Substitutions in a minibinder against a DUF1797 family protein

The target was a DUF1797 family protein from Lactobacillaceae.

Target sequence: MSKTESEILPIISRLEAMVKDESKRIQVRNFDLYGLNLARVTFDHETRIFTLKEFRGNQLFEFDNIDLAAIDIYETLRDLKLTF

Starting binder: SLRARFEEQVETYRGFLRVIADRYRRAGDLAGLRDFLDRSIPRARPRLREILEAFRAALGEIDEFDDEALEAAQERAREILEEALQ

In silico complex, binder last:
Amino acid sequence: MSKTESEILPIISRLEAMVKDESKRIQVRNFDLYGLNLARVTFDHETRIFTLKEFRGNQLFEFDNIDLAAIDIYETLRDLKLTF
Amino acid sequence: SLRARFEEQVETYRGFLRVIADRYRRAGDLAGLRDFLDRSIPRARPRLREILEAFRAALGEIDEFDDEALEAAQERAREILEEALQ
């Protein structure tokens, strides 16, 4: 498994858990780095849209595809790493 | 540097696309992969869009959807992207 593949698979797996968990209509997961809450992801079971809230830039992104959402989550976390 | 960070990001996106494409390949679903790319390109951020477009172009010419064809398409997409970035 390549380095890049090993970095994306945990993110995809976490998003898949949101999609599989039908106990609530809205699933929420937070992504942290260095003790900071950097992003919040929601999944709405009715619309099947992922919403990524990036706190540093106060930006909001919507995705109807889990793989694109995972890429953007990874990029959000990686940009902070590269800043420091 | 900014250039180094850009190049790492391109490699990251190529790796992500390989993970995604392998899932379609294992399912034998080239049409599904093409449809995913066609739907994703207009919604993608500019950098990801360039990478998706290169991969979509490389996929447009294959007829057989096996592991070797996918690997060749990924390498061709990388070449297209590197030429466009110069």

Every structure and every change in binding described here was a computer prediction, not an observation.

Trial 1. The binder received alanine in place of Gly15, in its first helix, and glycine in place of Ser40, in its second. Neither old residue had known contacts, because the starting design could not be placed reliably on the target. With both installed, the design was predicted to be a superior binder, and it became the baseline. Ala15 rested against the target's Thr4, while Gly40 only grazed its Leu68. Alanine may have steadied the helix, but the two contributions could not be separated.

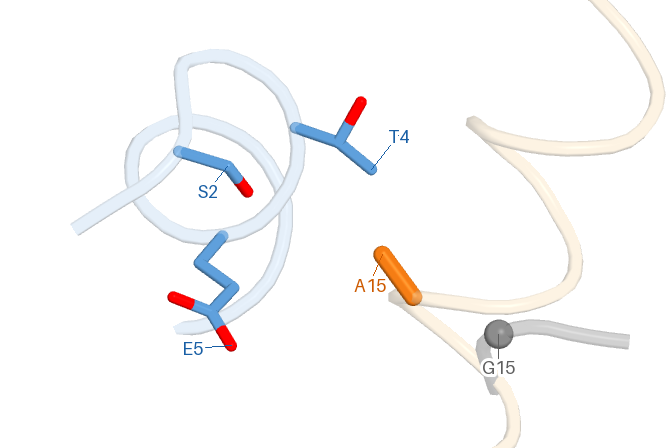
Alanine in place of binder Gly15 near target Ser2, Thr4 and Glu5, with the old side chain gray, the new one orange and target residues blue. Throughout, dashed lines are the polar contacts of just the one model drawn; the text counts only contacts that most of the models share.

Trial 2. Asparagine went in place of the binder's Ile20, which lay against target Asp67 and Ile71, and tyrosine in place of its loop residue Arg45, which touched target Glu75 and formed a salt bridge with Asp79. Compared with the baseline, this variant showed a loss of predicted affinity. It had no dependable binding mode. Giving up either a hydrophobic contact or a charge pair could have been responsible.

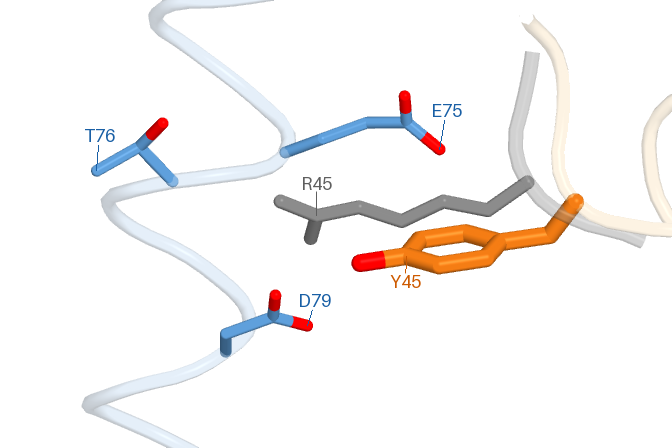
Tyrosine in place of binder Arg45 near target Glu75, Thr76 and Asp79, with the variant overlaid on the earlier design's pose.

Trial 3. The binder took leucine in place of Arg5, which contacted target Leu82, and lysine in place of Ile20, the neighbor of target Asp67 and Ile71. Its modelled binding fell far short of the baseline, and the complex could not be resolved with confidence. Both polar replacements at position 20 had now accompanied a loss, hinting at a preference for a hydrophobic side chain, though neither was tested alone.

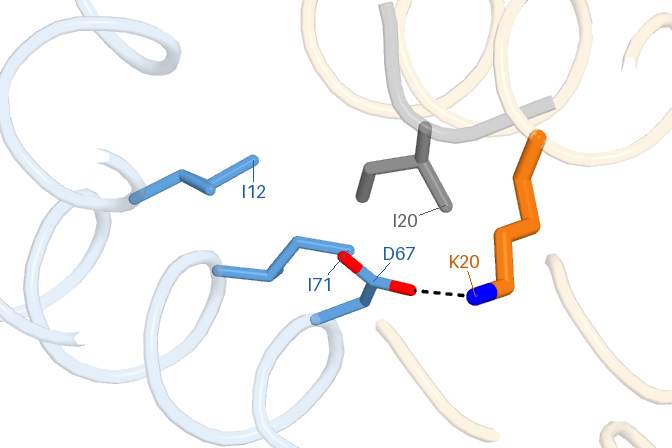
Lysine in place of binder Ile20, with target Ile12, Asp67 and Ile71.

Trial 4. Tyrosine was put in place of Arg43, which sat in the binder's second helix and just brushed target Phe63. The computed interaction lost strength against the baseline, and its geometry became uncertain. So faint a contact did not explain the loss, although removing a positive charge near an acidic surface might have mattered.

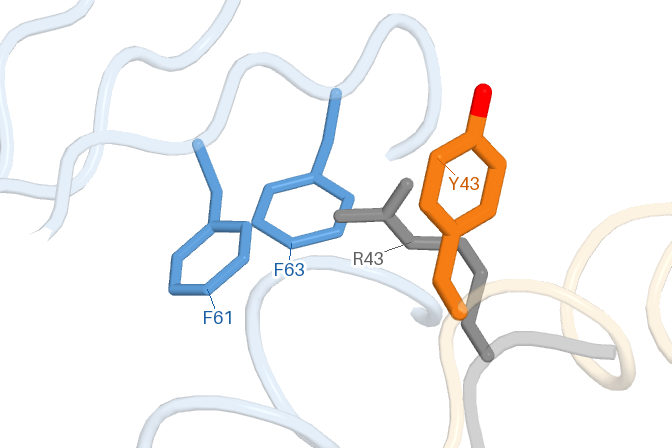
Tyrosine in place of binder Arg43, with target Phe61 and Phe63.

Trial 5. Arginine went in place of the binder's Ala15, which rested on target Thr4. The result was predicted to be a roughly equivalent binder, and the baseline stood. Arg15 found no lasting partner. Elsewhere, binder Tyr13 gained packing and a hydrogen bond with target Arg78, while binder Ile20 left target Ile71. The contact at position 15 therefore seemed dispensable.

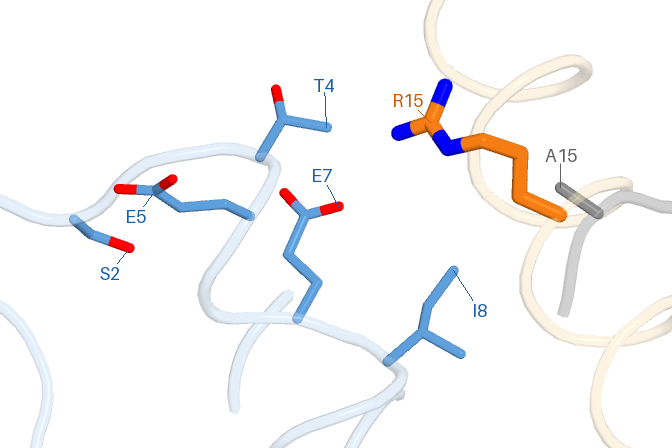
Arginine in place of binder Ala15, with target Ser2, Thr4, Glu5, Glu7 and Ile8.

Trial 6. The binder received histidine in place of Thr12, which leaned on target Tyr74, and arginine in place of Leu48, which reached target Ile71 from the third helix. Predicted affinity showed essentially no change, so neither substitution was kept. His12 hydrogen-bonded to the target's Thr4, Tyr74 and Arg78, and Arg48 lay against its Glu75. The new polar contacts may merely have offset the lost packing.

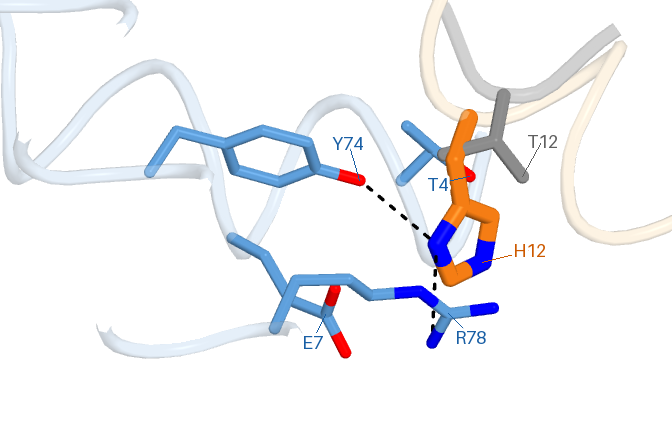
Histidine in place of binder Thr12, with target Thr4, Glu7, Tyr74 and Arg78.

Trial 7. Leucine went in place of the binder's Arg5, next to target Leu82, and asparagine in place of its Tyr13, which lay on target Glu75. In the model, this variant far outperformed the baseline and replaced it. Leu5 made no persistent contact, but Asn13 hydrogen-bonded to target Tyr74 through both backbone and side chain. Binder Thr12 added a backbone hydrogen bond to that tyrosine and packed against target Arg78, while binder Arg23 reached target Ile12. The smaller amide plausibly let the first helix settle around Tyr74, although Leu5 may also have contributed.

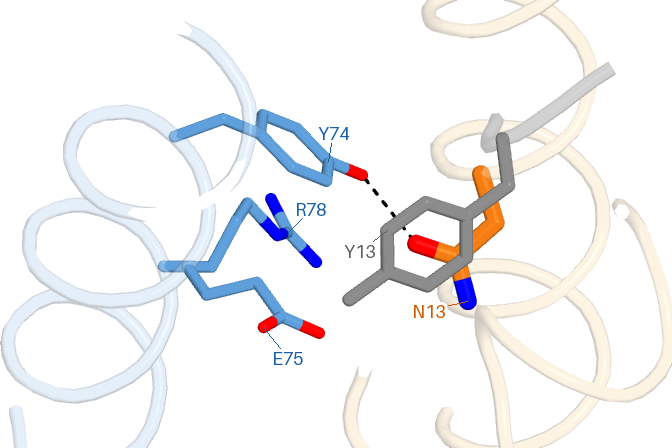
Asparagine in place of binder Tyr13, with target Tyr74, Glu75 and Arg78.

Trial 8. Isoleucine was put in place of binder Phe16, which nestled among target Ile8, Ala70, Ile71 and Tyr74, and leucine in place of binder Ile20, which now touched only target Asp67. The predicted interaction lost much of its strength against the baseline. Leu20 added a contact with Ile71, but Ile16 reached only Ile8 and Tyr74, and the hydrogen bonds from binder Thr12 and Asn13 to Tyr74 vanished. An underfilled hydrophobic pocket was a plausible cause, though the pairing left this unproven.

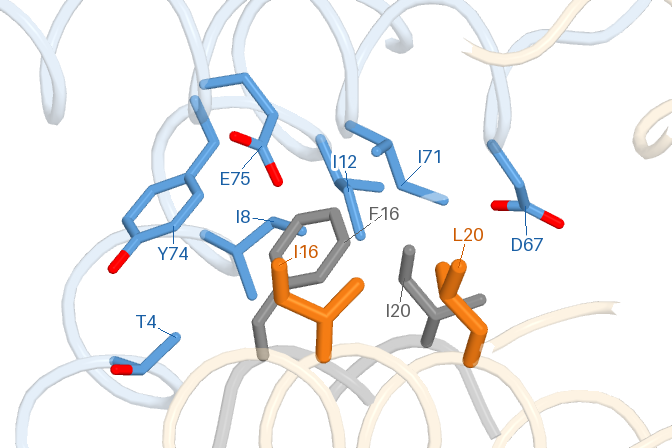
Isoleucine in place of binder Phe16 and leucine in place of Ile20, with target residues including Ile8, Asp67, Ile71 and Tyr74.

Trial 9. Methionine went in place of Glu8, in the binder's first helix, which formed a salt bridge with target Arg78. With it installed, the design was expected to be a far inferior binder. Met8 held no stable contact with the target. Since this substitution came alone, it argued that the position needed a negative charge to face the arginine.

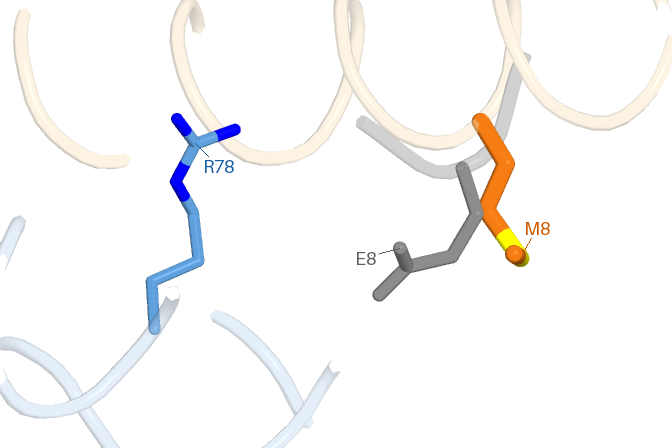
Methionine in place of binder Glu8, with target Arg78.

Trial 10. The binder took tyrosine in place of Phe16, the ring enclosed by target Ile8, Ala70, Ile71 and Tyr74. Compared with the baseline, it showed a large loss of computed affinity. The added hydroxyl hydrogen-bonded to the backbone of Ala70 and Ile71, and binder Arg45 gained a salt bridge with target Glu54. However, binder Thr12 and Asn13 lost their backbone hydrogen bonds to Tyr74. Accommodating the hydroxyl probably displaced the helix, so this pocket seemed to fit phenylalanine closely.

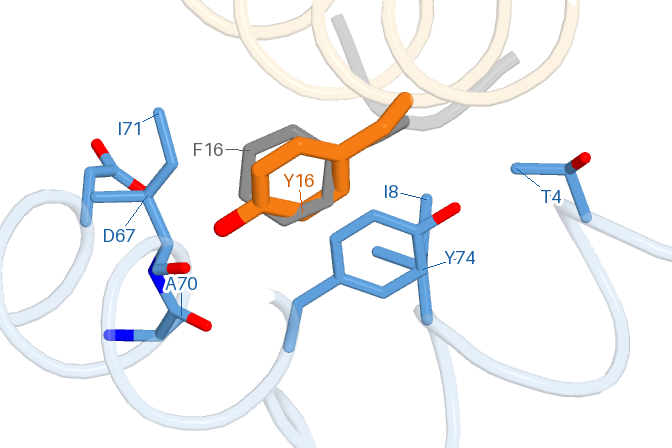
Tyrosine in place of binder Phe16, with target residues including Ile8, Ala70, Ile71 and Tyr74.

Trial 11. Isoleucine was put in place of both Thr12 and Gly40 of the binder. The threonine touched target Thr4, Tyr74 and Arg78, with a backbone hydrogen bond to Tyr74, and the glycine skimmed target Leu68 and Ile71. Predicted binding underperformed the baseline by a wide margin, and no reliable complex emerged. Extra hydrophobic bulk could have crowded either site.

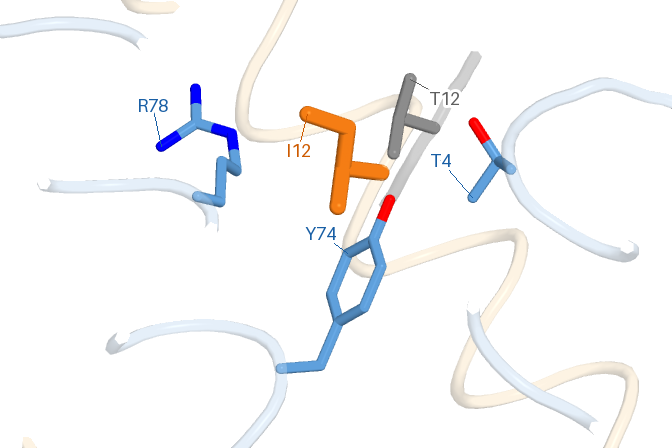
Isoleucine in place of binder Thr12, with target Thr4, Tyr74 and Arg78.

Trial 12. Aspartate went in place of the binder's loop residue Ala44, in faint contact with target Ile71 and Glu75, and methionine in place of Leu52, in its third helix, which grazed target Ile71. The modelled interaction was much weaker than the baseline's. Asp44 had no consistent partner, Met52 just reached target Leu68, and binder Thr12 and Asn13 lost their hydrogen bonds to target Tyr74. Repulsion between Asp44 and Glu75 was one possible cause, and altered packing around Met52 another.

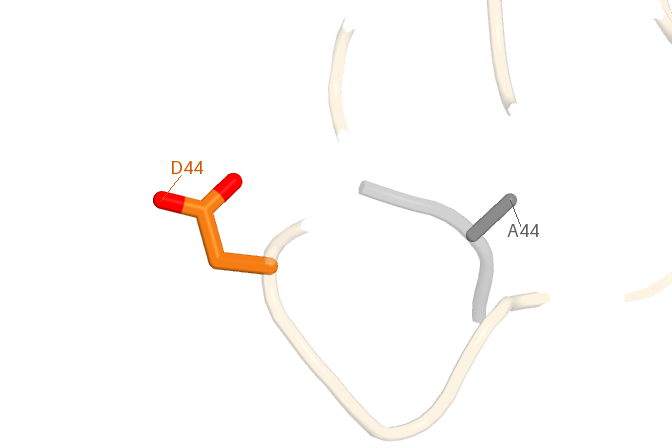
Aspartate in place of binder Ala44, with the old binder overlaid on the new pose and no target residue near enough to draw.

Trial 13. Leucine was put in place of Phe65, a binder loop residue with no regular contact with the target. With it installed, the design was predicted to be a far superior binder, and it became the baseline. Leu65 also stayed clear of the target. Yet binder Glu8 gained a salt bridge with target Lys3, despite nearing the like-charged Glu7, and binder Gln9 hydrogen-bonded to target Arg78. The binder's Thr12 and Arg23 lost their packing against target Thr4 and Ile12, respectively. The effect was presumably indirect, perhaps through the way the binder's helices sat together.

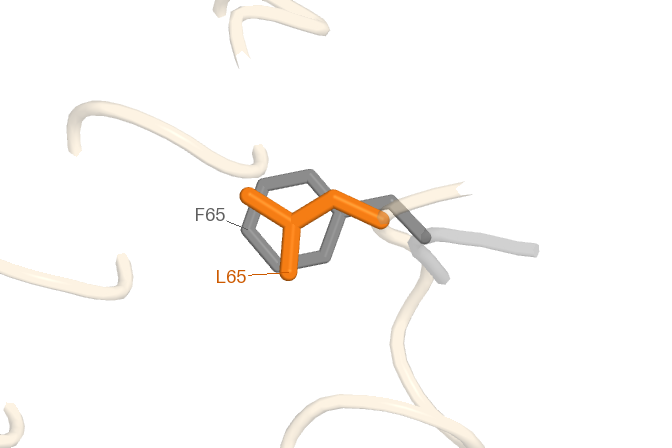
Leucine in place of binder Phe65, with no target residue near enough to draw.

Trial 14. In the binder's second helix, valine went in place of Phe36, which covered target Asp67, Leu68 and Ile71, and lysine in place of Arg39, which lay on target Leu68 and paired with Asp64. Compared with the baseline, predicted affinity dropped steeply. Val36 retained only Asp67, and Lys39 kept Leu68 but lost the salt bridge. Both new side chains were shorter, and either may have lacked the necessary reach.

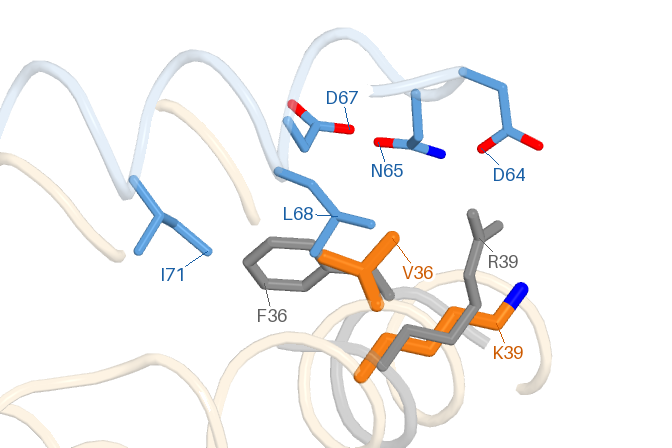
Valine in place of binder Phe36 and lysine in place of Arg39, with target Asp64, Asn65, Asp67, Leu68 and Ile71.

Trial 15. The binder received arginine in place of Gln9, which hydrogen-bonded to target Arg78, and histidine in place of Arg23, which formed salt bridges with target Glu16 and Asp67. Its computed binding fell well below the baseline, with no trustworthy placement on the target. Arg9 would have faced a like charge and the mostly neutral His23 would have served two acids poorly, so either could have been the cause.

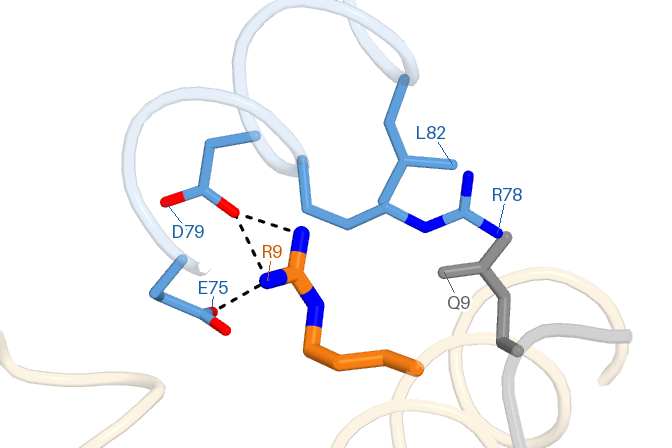
Arginine in place of binder Gln9, with target Glu75, Arg78, Asp79 and Leu82.

Trial 16. Methionine went in place of binder Asn13, which hydrogen-bonded to target Tyr74 through backbone and side chain. The predicted interaction lost a great deal of strength against the baseline. Met13 made no lasting contact. Binder Arg18 picked up a salt bridge with target Glu5, but the links from binder Glu8 to target Lys3 and from binder Gln9 to target Arg78 disappeared. Together with the earlier tyrosine, this suggested that position 13 suited a compact polar side chain.

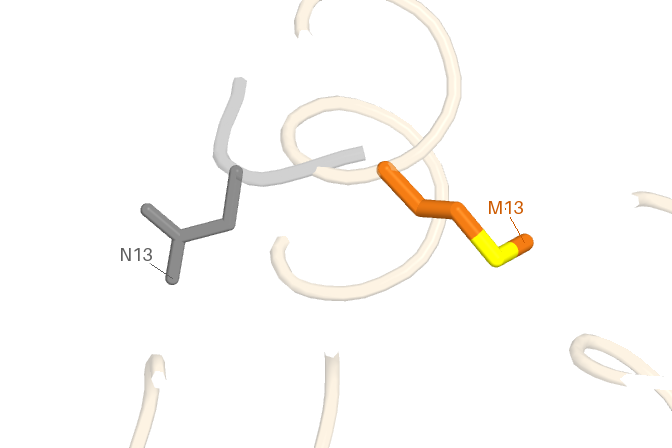
Methionine in place of binder Asn13, with the old binder overlaid on the new pose and no target residue near enough to draw.

Trial 17. Isoleucine was put in place of binder Arg23, the salt-bridge partner of target Glu16 and Asp67. With it installed, the design was expected to be a far inferior binder. Ile23 only brushed target Ile12 and Glu16, and binder Glu8 lost its bridge to target Lys3. This lone substitution suggested that the two acids called for a long, positively charged partner.

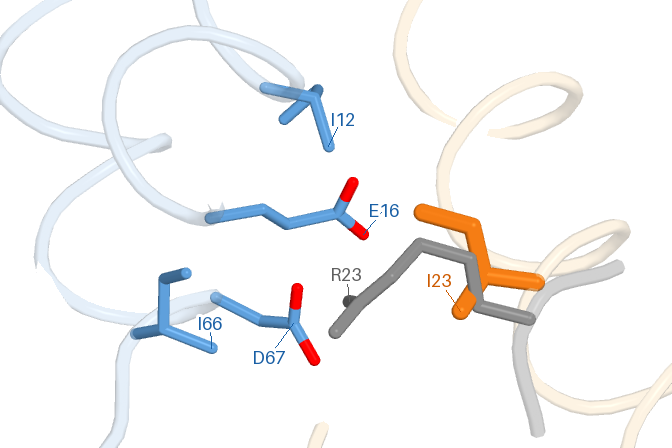
Isoleucine in place of binder Arg23, with target Ile12, Glu16, Ile66 and Asp67.

The best design overall came from trial 13 and carried Leu5, Asn13, Ala15, Gly40 and Leu65. It had a confidently modelled interface and was predicted to bind far better than the starting design.

Final binder: SLRALFEEQVETNRAFLRVIADRYRRAGDLAGLRDFLDRGIPRARPRLREILEAFRAALGEIDELDDEALEAAQERAREILEEALQ

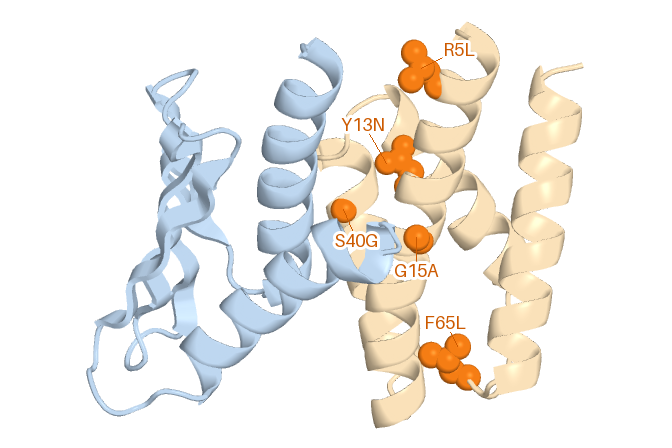
The whole final complex, with the target pale blue, the binder pale orange and the side chains that differ from the start shown as orange spheres.

The predictions favored a hydrophobic center flanked by matched charges. The binder's first helix carried much of the interface, with Phe16 filling the pocket of target Ile8, Ala70, Ile71 and Tyr74, and a compact Asn13 hydrogen-bonding to Tyr74. On one side, the binder's acidic Glu8 met target Lys3 and Arg78. On the other, its basic Arg23 met target Glu16 and Asp67.

The evidence was less direct for the binder's hydrophobic Ile20, its aromatic Phe36 over target Leu68 and Ile71, and its neutral Gln9 beside target Arg78. In the final model, binder Arg39, Arg43 and Arg45 paired with target Asp64, Asp72 and Asp79, respectively, and variants replacing any of them ranked lower. Away from the interface, leucine was favored over phenylalanine at binder position 65.

The predictions argued against hydrophobic replacements at binder positions 8, 13 and 23, and against a hydroxyl on the ring at 16. More tentatively, they disfavored polar residues at 20, bulk at 40 and an acid at 44. New hydrogen bonds brought no predicted benefit when they came at the cost of those to the target's Tyr74.